# Designing a nanobody against a helical DUF982 protein

How can one binder suit a surface that is both oily and charged? The target, a DUF982 domain-containing protein from Nitrobacteraceae, presents a helical face where leucines and a tryptophan lie beside acidic and basic side chains. A nanobody must cover the nonpolar patches without burying charges that have no partner.

Target sequence: MGQMQRFEETEASTFTPVSLGYRQMASSLGKKASMSSDPREIRDLLDLAKSWLLLAENEELMASEARSMSARF

Starting nanobody: EVQLVESGGGLVQTGDSLRLSCAASGSLSSLKMMAWFRQAPGKQRELVARVHRIDDTYYADFAKVRFTISRDTAKQTVYLQMSSLRPEDTAVYYCAVVDGNNLYWGQGTQVTVSS

Modelled complex:
């Protein structure tokens, strides 16, 4: 009961359609990396995936801050 | 520690072109990605284009035909060439970079396209 309420109040409620799209791009690159046998390609694909995740996390942080400000009014 | 300076914005007419520039400076360790975002009044900030250090590029659908992202690695500068500008391209354009594991933002440059 308390955990259900905390989960509803957690960071998971800040995902946006934009950030989920970025996370899907990162996931696709991670899958591509897992199928590769070239260490340089694996590193490059994972670096690219990480850049998408950083963009997703920033989008989610900004959405969470905007929602928190809105709730105060 | 990383500083970004955008330039090239301004007031232009429908159909005009602009080139935006963003120079990265400061304590750079591993510059992985450079990107352009934009935010129109009342809208969410949205990705326009990005380029990764392995020369992988990505464009939002609205930018694929009319905009070109490029970089000068020696100057640590990213450009956005915008062509056939329309009033709906009016926005503040932000430079963003990933250096190491951190994302950094510029202050933005205003682009206004009049009818």
């Amino acid at each position: 009961m308390g955990q259900m309420q905390r989960f509803e109040e957690t960071e998971a409620s800040t995902f946006t359609p934009v950030s989920l799209g970025y996370r899907q791009m990162a996931s696709s690159l991670g899958k591509k990396a897992s199928m590769s046998s070239d260490p340089r390609e694996i590193r490059d694909l994972l670096d690219l995936a990480k850049s998408w995740l950083l963009l997703a996390e920033n989008e989610e942080l900004m959405a969470s801050e905007a929602r928190s400000m809105s709730a105060r009014f | 520690e990383v500083q970004l300076v955008e330039s090239g914005g301004g007031l232009v007419q429908t159909g005009d072109s602009l080139r935006l520039s963003c120079a990265a400076s400061g304590s750079l360790s591993s510059l992985k990605m450079m990107a352009w975002f934009r935010q129109a009044p009342g809208k969410q900030r949205e990705l326009v284009a990005r380029v990764h250090r392995i020369d992988d590029t990505y464009y939002a659908d609205f930018a694929k035909v009319r905009f070109t992202i490029s970089r000068d690695t020696a100057k640590q500068t990213v450009y956005l060439q915008m062509s056939s500008l329309r009033p709906e391209d009016t926005a503040v354009y932000y430079c963003a970079v990933v250096d190491g594991n951190n994302l950094y933002w510029g202050q933005g440059t205003q682009v206004t396209v009049s009818s």

Both chains are numbered sequentially, without an antibody numbering scheme. Every complex here is a computed model, and every binding outcome is a prediction rather than a measurement. Each candidate is built on the current lead, initially the starting nanobody, and compared with it. All substitutions are in the binder.

## 1. R50S/V98L

The binder's Arg50, in CDR2, rests against target Trp52, while Val98, in CDR3, meets target Leu54. Is the R50S/V98L candidate predicted to hold on as well as before?

No, it holds on far less well, and modelling finds no reliable placement. Serine may be too short to cover the tryptophan, though the leucine could also contribute.

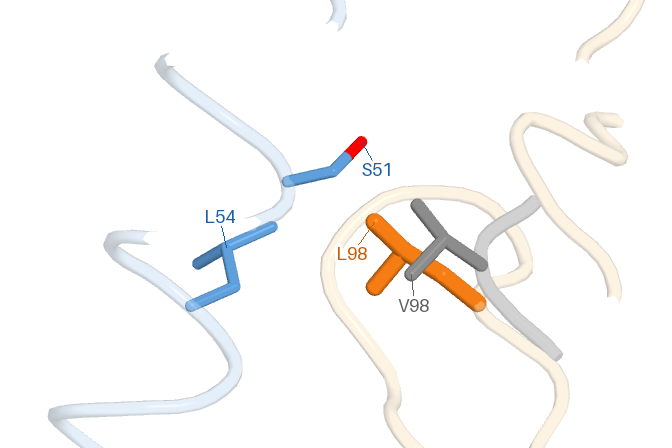
V98L beside target Ser51 and Leu54, with the old side chain gray, the new one orange and target residues blue. Throughout, dashed lines are the polar contacts of just the one model drawn; the description keeps to bonds found in a majority of the models.

## 2. M33W/I54R

Met33, in CDR1, touches target Ser51 and Leu55, and the binder's Ile54, in CDR2, touches target Asp44. Does M33W/I54R improve predicted binding over the current lead?

No, binding declines, and the pose is uncertain. Tryptophan may crowd the helix, while the new arginine could encounter target Arg43 as well as the attractive Asp44.

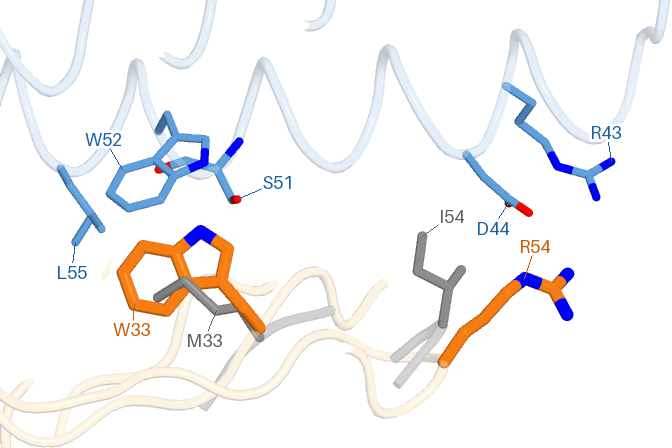
M33W/I54R laid onto the earlier pose, near target Arg43, Asp44, Ser51, Trp52 and Leu55.

## 3. Y58K/L103Y

The binder's Tyr58, in CDR2, lies against target Met25 and Trp52. Leu103, in CDR3, meets target Leu55 and Asn58. Is predicted binding better after Y58K/L103Y, or not?

It is much worse, with no dependable pose. Lysine brings charge to a nonpolar patch and tyrosine needs more room than leucine, so either could be responsible.

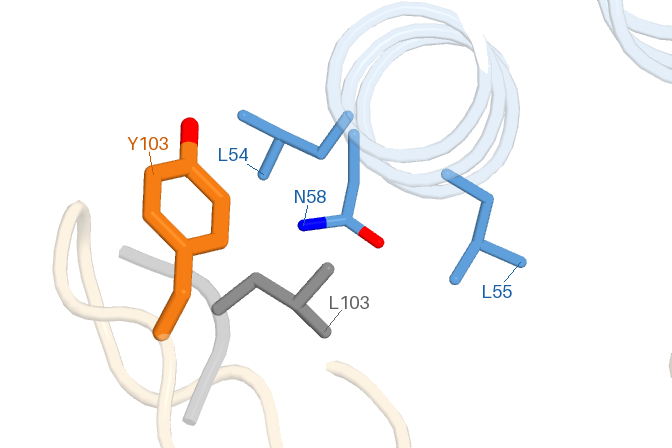
L103Y laid onto the earlier pose, near target Leu54, Leu55 and Asn58.

## 4. D56I/L103I

Asp56, in CDR2, touches target Leu48, and Leu103 sits against target Leu55 and Asn58. Does D56I/L103I compromise modelled binding?

Yes, severely, and the model cannot place the binder with confidence. Isoleucine seems a natural neighbor for leucine, but its bulk close to the backbone may fit poorly at one of these sites.

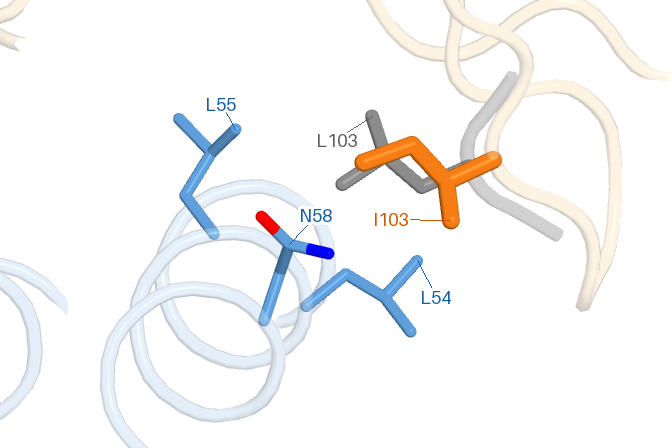
L103I laid onto the earlier pose, beside target Leu54, Leu55 and Asn58.

## 5. R53Q/I54V

Arg53, in CDR2, forms salt bridges with target Asp44 and Asp47, despite the nearby positive charge of target Arg43. Neighboring Ile54 also touches Asp44. Should we expect R53Q/I54V to leave binding intact, or change it?

Expect a change for the worse, with an unresolved pose. Neutral glutamine cannot form salt bridges, which probably matters more than trimming isoleucine to valine.

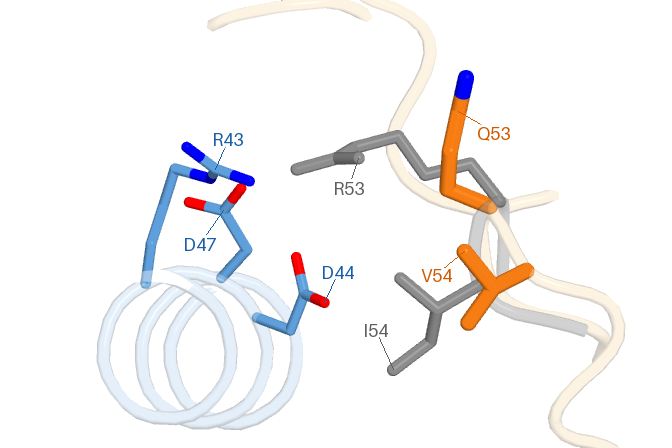
R53Q/I54V laid onto the earlier pose, near target Arg43, Asp44 and Asp47.

## 6. D56R/N102Q

Asp56 contacts target Leu48, while Asn102, in CDR3, only grazes target Leu54. Is predicted binding stronger or weaker with D56R/N102Q?

Much weaker, and no trustworthy complex emerges. A long, positive arginine may be awkward beside leucine, although the glutamine's effect cannot be separated out.

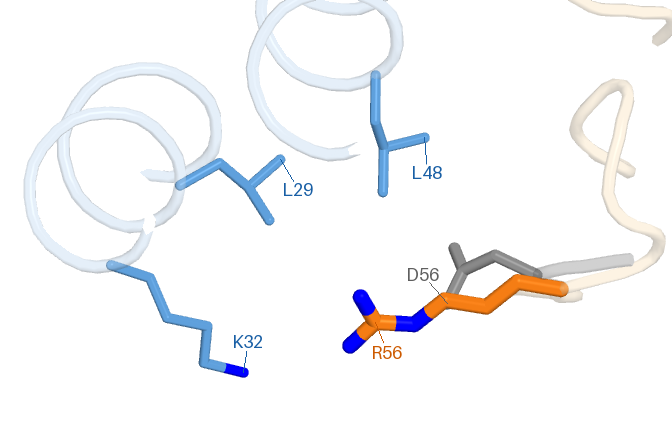
D56R laid onto the earlier pose, near target Leu29, Lys32 and Leu48.

## 7. I54K/D56H

The binder's Ile54 and Asp56 touch target Asp44 and Leu48, respectively. Is the I54K/D56H candidate expected to hold on as well as the current lead?

No, its hold is far poorer and its position unclear. Placing lysine near an aspartate is evidently no guarantee of a gain, and the histidine ring may be too bulky for this loop.

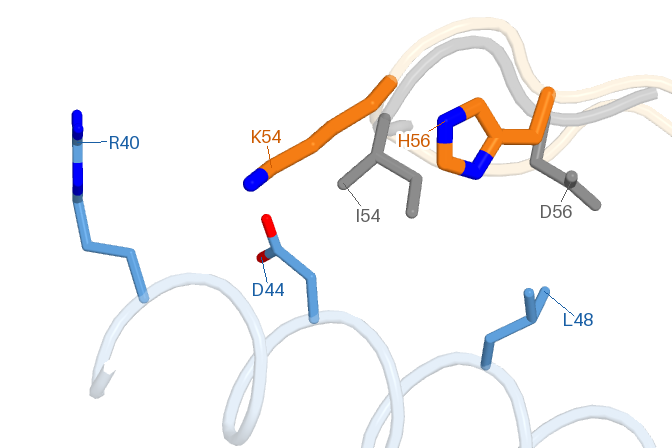
I54K/D56H laid onto the earlier pose, near target Arg40, Asp44 and Leu48.

## 8. D56S/N101S

Asp56 lies against target Leu48, and Asn101, in CDR3, hydrogen-bonds to target Lys50. Does D56S/N101S improve computed binding?

No, binding declines sharply, leaving no convincing pose. The short serines may give up contact at both sites without offering anything in exchange.

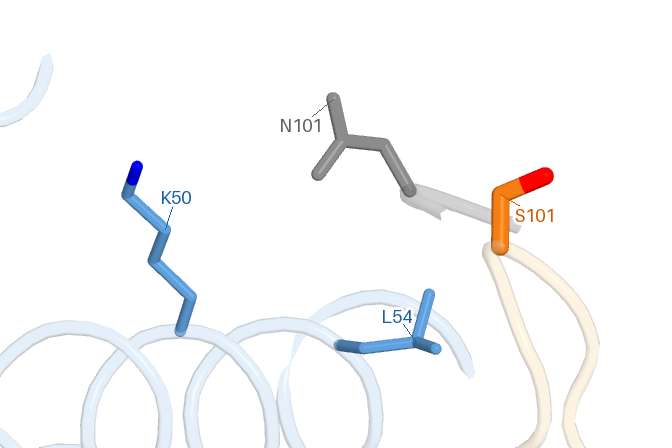
N101S beside target Lys50 and Leu54.

## 9. R53K/Y58L

Arg53 pairs with target Asp44 and Asp47, while Tyr58 covers target Met25 and Trp52. Is modelled binding better after R53K/Y58L, or not?

It is worse, and the binder's placement is doubtful. Lysine keeps the charge but may not span both aspartates as arginine's broad tip does. Leucine's share of the loss is unknown.

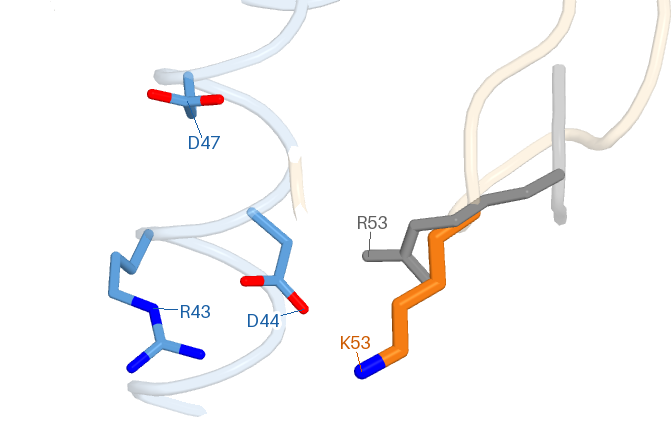
R53K near target Arg43, Asp44 and Asp47.

## 10. M33G/R53G

Met33 meets target Ser51 and Leu55, and Arg53 bridges target Asp44 and Asp47. Does M33G/R53G compromise predicted binding?

Yes, heavily, with no credible arrangement of the chains. Glycine has no side chain to supply packing or charge, and it may also loosen both loops.

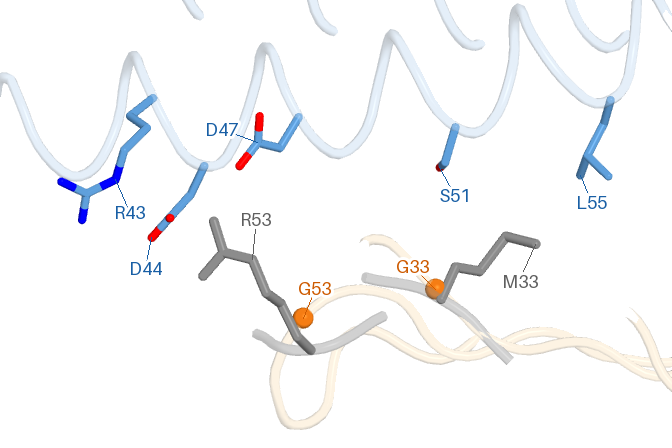
M33G/R53G laid onto the earlier pose, near target Arg43, Asp44, Asp47, Ser51 and Leu55.

## 11. M33T/Y58F

Met33 reaches target Ser51 and Leu55, while Tyr58 rests on target Met25 and Trp52. Should we expect M33T/Y58F to preserve binding, or change it?

Expect a large change for the worse, and an unreliable pose. Phenylalanine removes only a hydroxyl, so threonine's shorter reach is the likelier cause, though neither is tested alone.

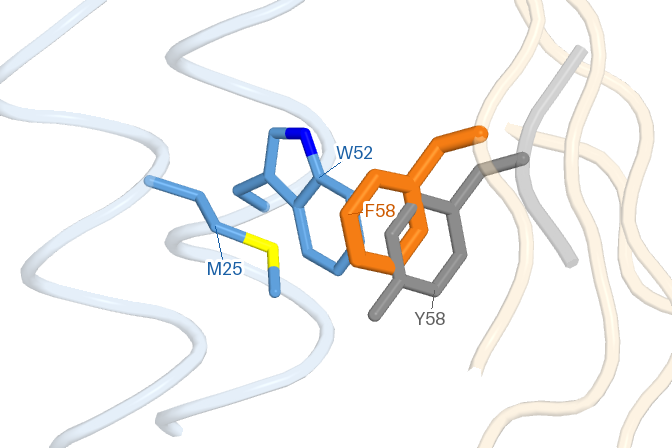
Y58F beside target Met25 and Trp52.

## 12. R53S/Y58I

Arg53 makes salt bridges to target Asp44 and Asp47, and Tyr58 contacts target Met25 and Trp52. Is the R53S/Y58I candidate predicted to bind more strongly or more weakly?

Far more weakly, without a settled pose. Losing the salt bridges could account for this, so the result says little about isoleucine itself.

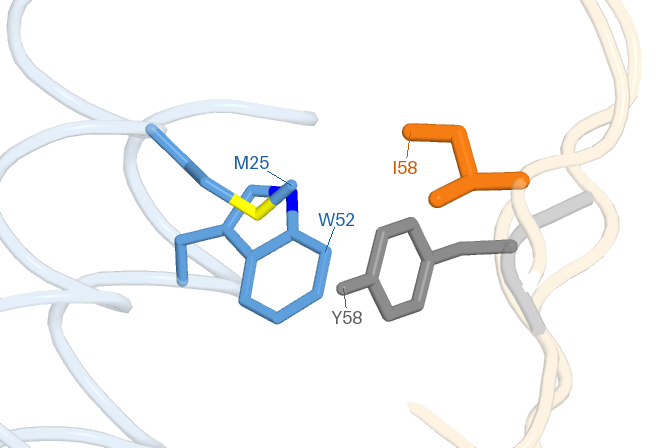
Y58I beside target Met25 and Trp52.

## 13. R50M/V98I

The binder's Arg50 lies against target Trp52, and Val98 against target Leu54. Is the R50M/V98I candidate predicted to hold on as well as before?

Yes, and even better, so it becomes the current lead. Met50 keeps the Trp52 contact, while Ile98 touches target Ser51 as well as Leu54. Methionine plausibly covers the ring without the cost of burying a charge, retaining reach that serine lacked in candidate 1. Isoleucine may fill extra space, and both substitutions carry forward.

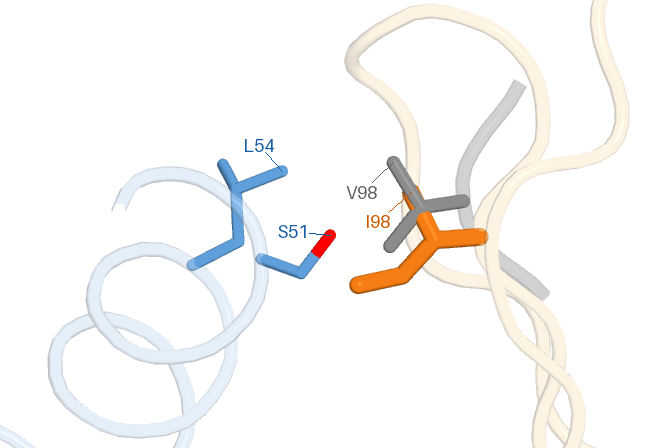
V98I beside target Ser51 and Leu54.

## 14. H52Y/Y58W

In the current lead, His52 of CDR2 touches target Asp47 and Leu48 and hydrogen-bonds to target Ser51. Tyr58 meets target Met25 and Trp52. Does H52Y/Y58W improve predicted binding?

No, binding drops steeply. The binder's Tyr52 retains only Leu48, and Trp58 only the target's Trp52. Arg53 gains packing against Asp44 but loses its Asp47 salt bridge, and binder Ile54 and Asp56 lose their contacts. The larger rings seem to displace CDR2.

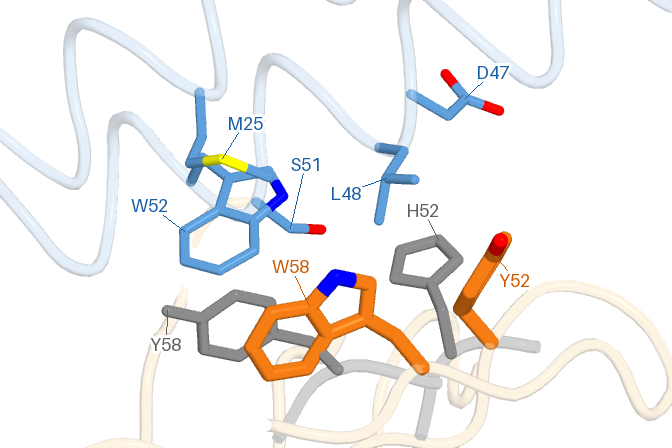
H52Y/Y58W among target Met25, Asp47, Leu48, Ser51 and Trp52.

## 15. D56G/I98L

Asp56 touches target Leu48, and Ile98 contacts target Ser51 and Leu54. Is computed binding better after D56G/I98L, or not?

It is far worse. Leu98 keeps both neighbors, but Gly56 makes no lasting contact and Arg53 loses its salt bridge to target Asp44. Glycine may unsettle CDR2, although leucine at 98 also appears in the poorly faring candidate 1 and remains suspect.

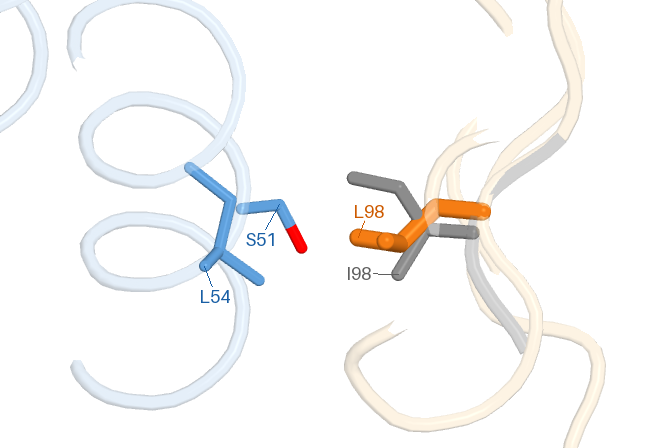
I98L beside target Ser51 and Leu54.

## 16. D56T/N101W

Asp56 rests on target Leu48, while Asn101 now only brushes target Lys50 and Leu54. Does D56T/N101W compromise predicted binding?

No, it strengthens binding, and this candidate becomes the current lead. Thr56 keeps the Leu48 contact, Trp101 spreads across target Asp47, Lys50 and Leu54, and Arg53 gains packing against Asp47. The broad indole probably covers surface that asparagine and serine cannot. Threonine may offer a useful balance of size and polarity, but the contacts do not explain why it should differ from serine or isoleucine.

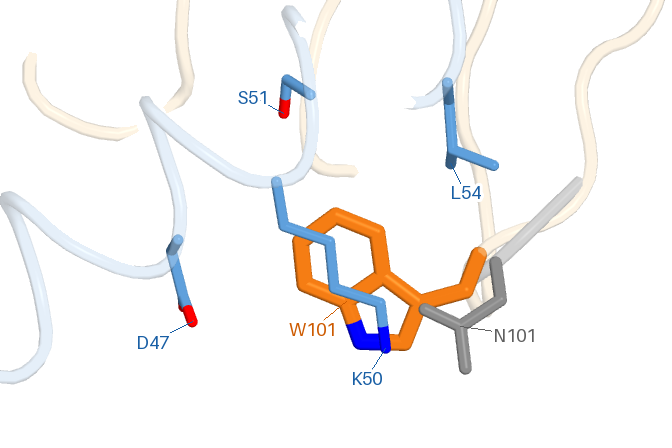
N101W beside target Asp47, Lys50, Ser51 and Leu54.

## 17. I54V/Y58I

The binder's Ile54 touches target Asp44, and Tyr58 lies against target Met25 and Trp52. Should we expect I54V/Y58I to leave binding intact, or change it?

Expect a change for the better, making this the current lead. Val54 has no steady partner, while Ile58 meets target Leu48 and Trp52. Binder His52 and Trp101 gain packing against target Ser51, and framework Gln44 reaches target Val18. Binder Leu47 loses target Tyr22, and Thr56 loses Leu48.

The smaller side chains may let the nanobody settle differently against the helix. Both appeared in weaker designs, candidates 5 and 12, but those also lacked Arg53 and the later gains.

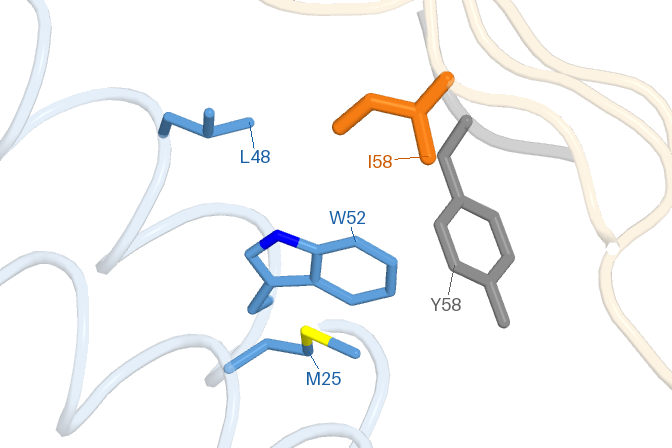
Y58I near target Met25, Leu48 and Trp52.

## 18. M33E/H52K

Met33 now touches target Leu55. His52 fits against target Asp47, Leu48 and Ser51, hydrogen-bonding to the serine. Is predicted binding stronger or weaker with M33E/H52K?

Much weaker, and the pose becomes uncertain. Glutamate puts charge beside a leucine, while lysine probably cannot reproduce histidine's compact fit and hydrogen bond.

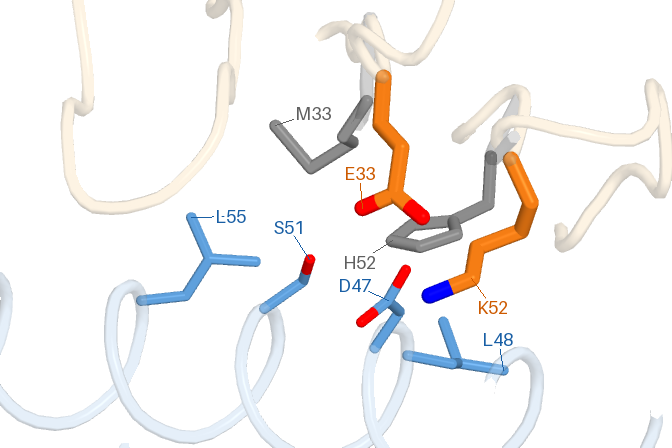
M33E/H52K laid onto the earlier pose, near target Asp47, Leu48, Ser51 and Leu55.

## 19. K32T/R53V

The binder's Lys32, in CDR1, forms a salt bridge with target Asp47, and Arg53 pairs with both Asp44 and Asp47. Is the K32T/R53V candidate predicted to hold on as well as before?

No, it holds on far less well. Thr32 only skims target Lys50 and Ser51, and Val53 has no persistent contact. Binder His52 loses its packing and hydrogen bond with Ser51, and Trp101 loses Asp47. A new backbone hydrogen bond from binder Gly100 to Lys50 apparently cannot make up for leaving the acidic patch unpaired.

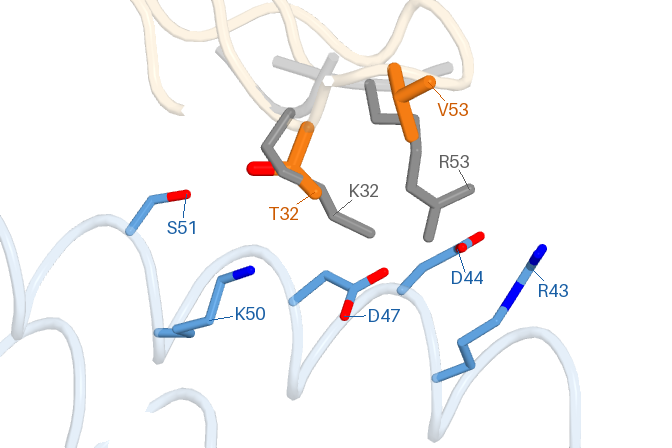
K32T/R53V near target Arg43, Asp44, Asp47, Lys50 and Ser51.

## What this target wants from a binder

The best design is candidate 17, carrying R50M/I54V/D56T/Y58I/V98I/N101W. Its interface is modelled confidently, and its predicted binding is far better than the starting nanobody's.

Final sequence: EVQLVESGGGLVQTGDSLRLSCAASGSLSSLKMMAWFRQAPGKQRELVAMVHRVDTTIYADFAKVRFTISRDTAKQTVYLQMSSLRPEDTAVYYCAVIDGWNLYWGQGTQVTVSS

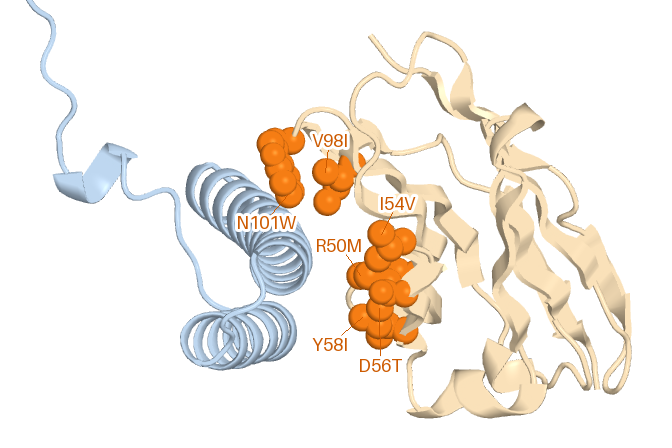
The final complex, with the target pale blue, the binder pale orange and side chains that differ from the start as orange spheres.

The predictions favor positive charge facing target Asp44 and Asp47, supplied by binder Arg53 and Lys32. Every candidate that replaces Arg53 fares worse, even with lysine. Nearby, the binder's compact His52 fits the helix and hydrogen-bonds to target Ser51.

Elsewhere they favor well-fitted nonpolar side chains. Binder Leu47, Met50 and Ile58 gather around target Trp52, while Met33, Phe37 and Leu103 cover target Leu55. Binder Ile98 and the broad Trp101 cover target Ser51 and Leu54, and framework Trp105 hydrogen-bonds to target Asn58. Small valine and threonine suit binder positions 54 and 56, though neither ends up in steady contact.

The models discourage stripping charge from opposite the acidic patch, adding charge against the nonpolar surface, enlarging the rings in CDR2, introducing glycine there, or replacing binder Met33 or Leu103. Because every candidate changes two residues, these preferences for individual positions remain inferences.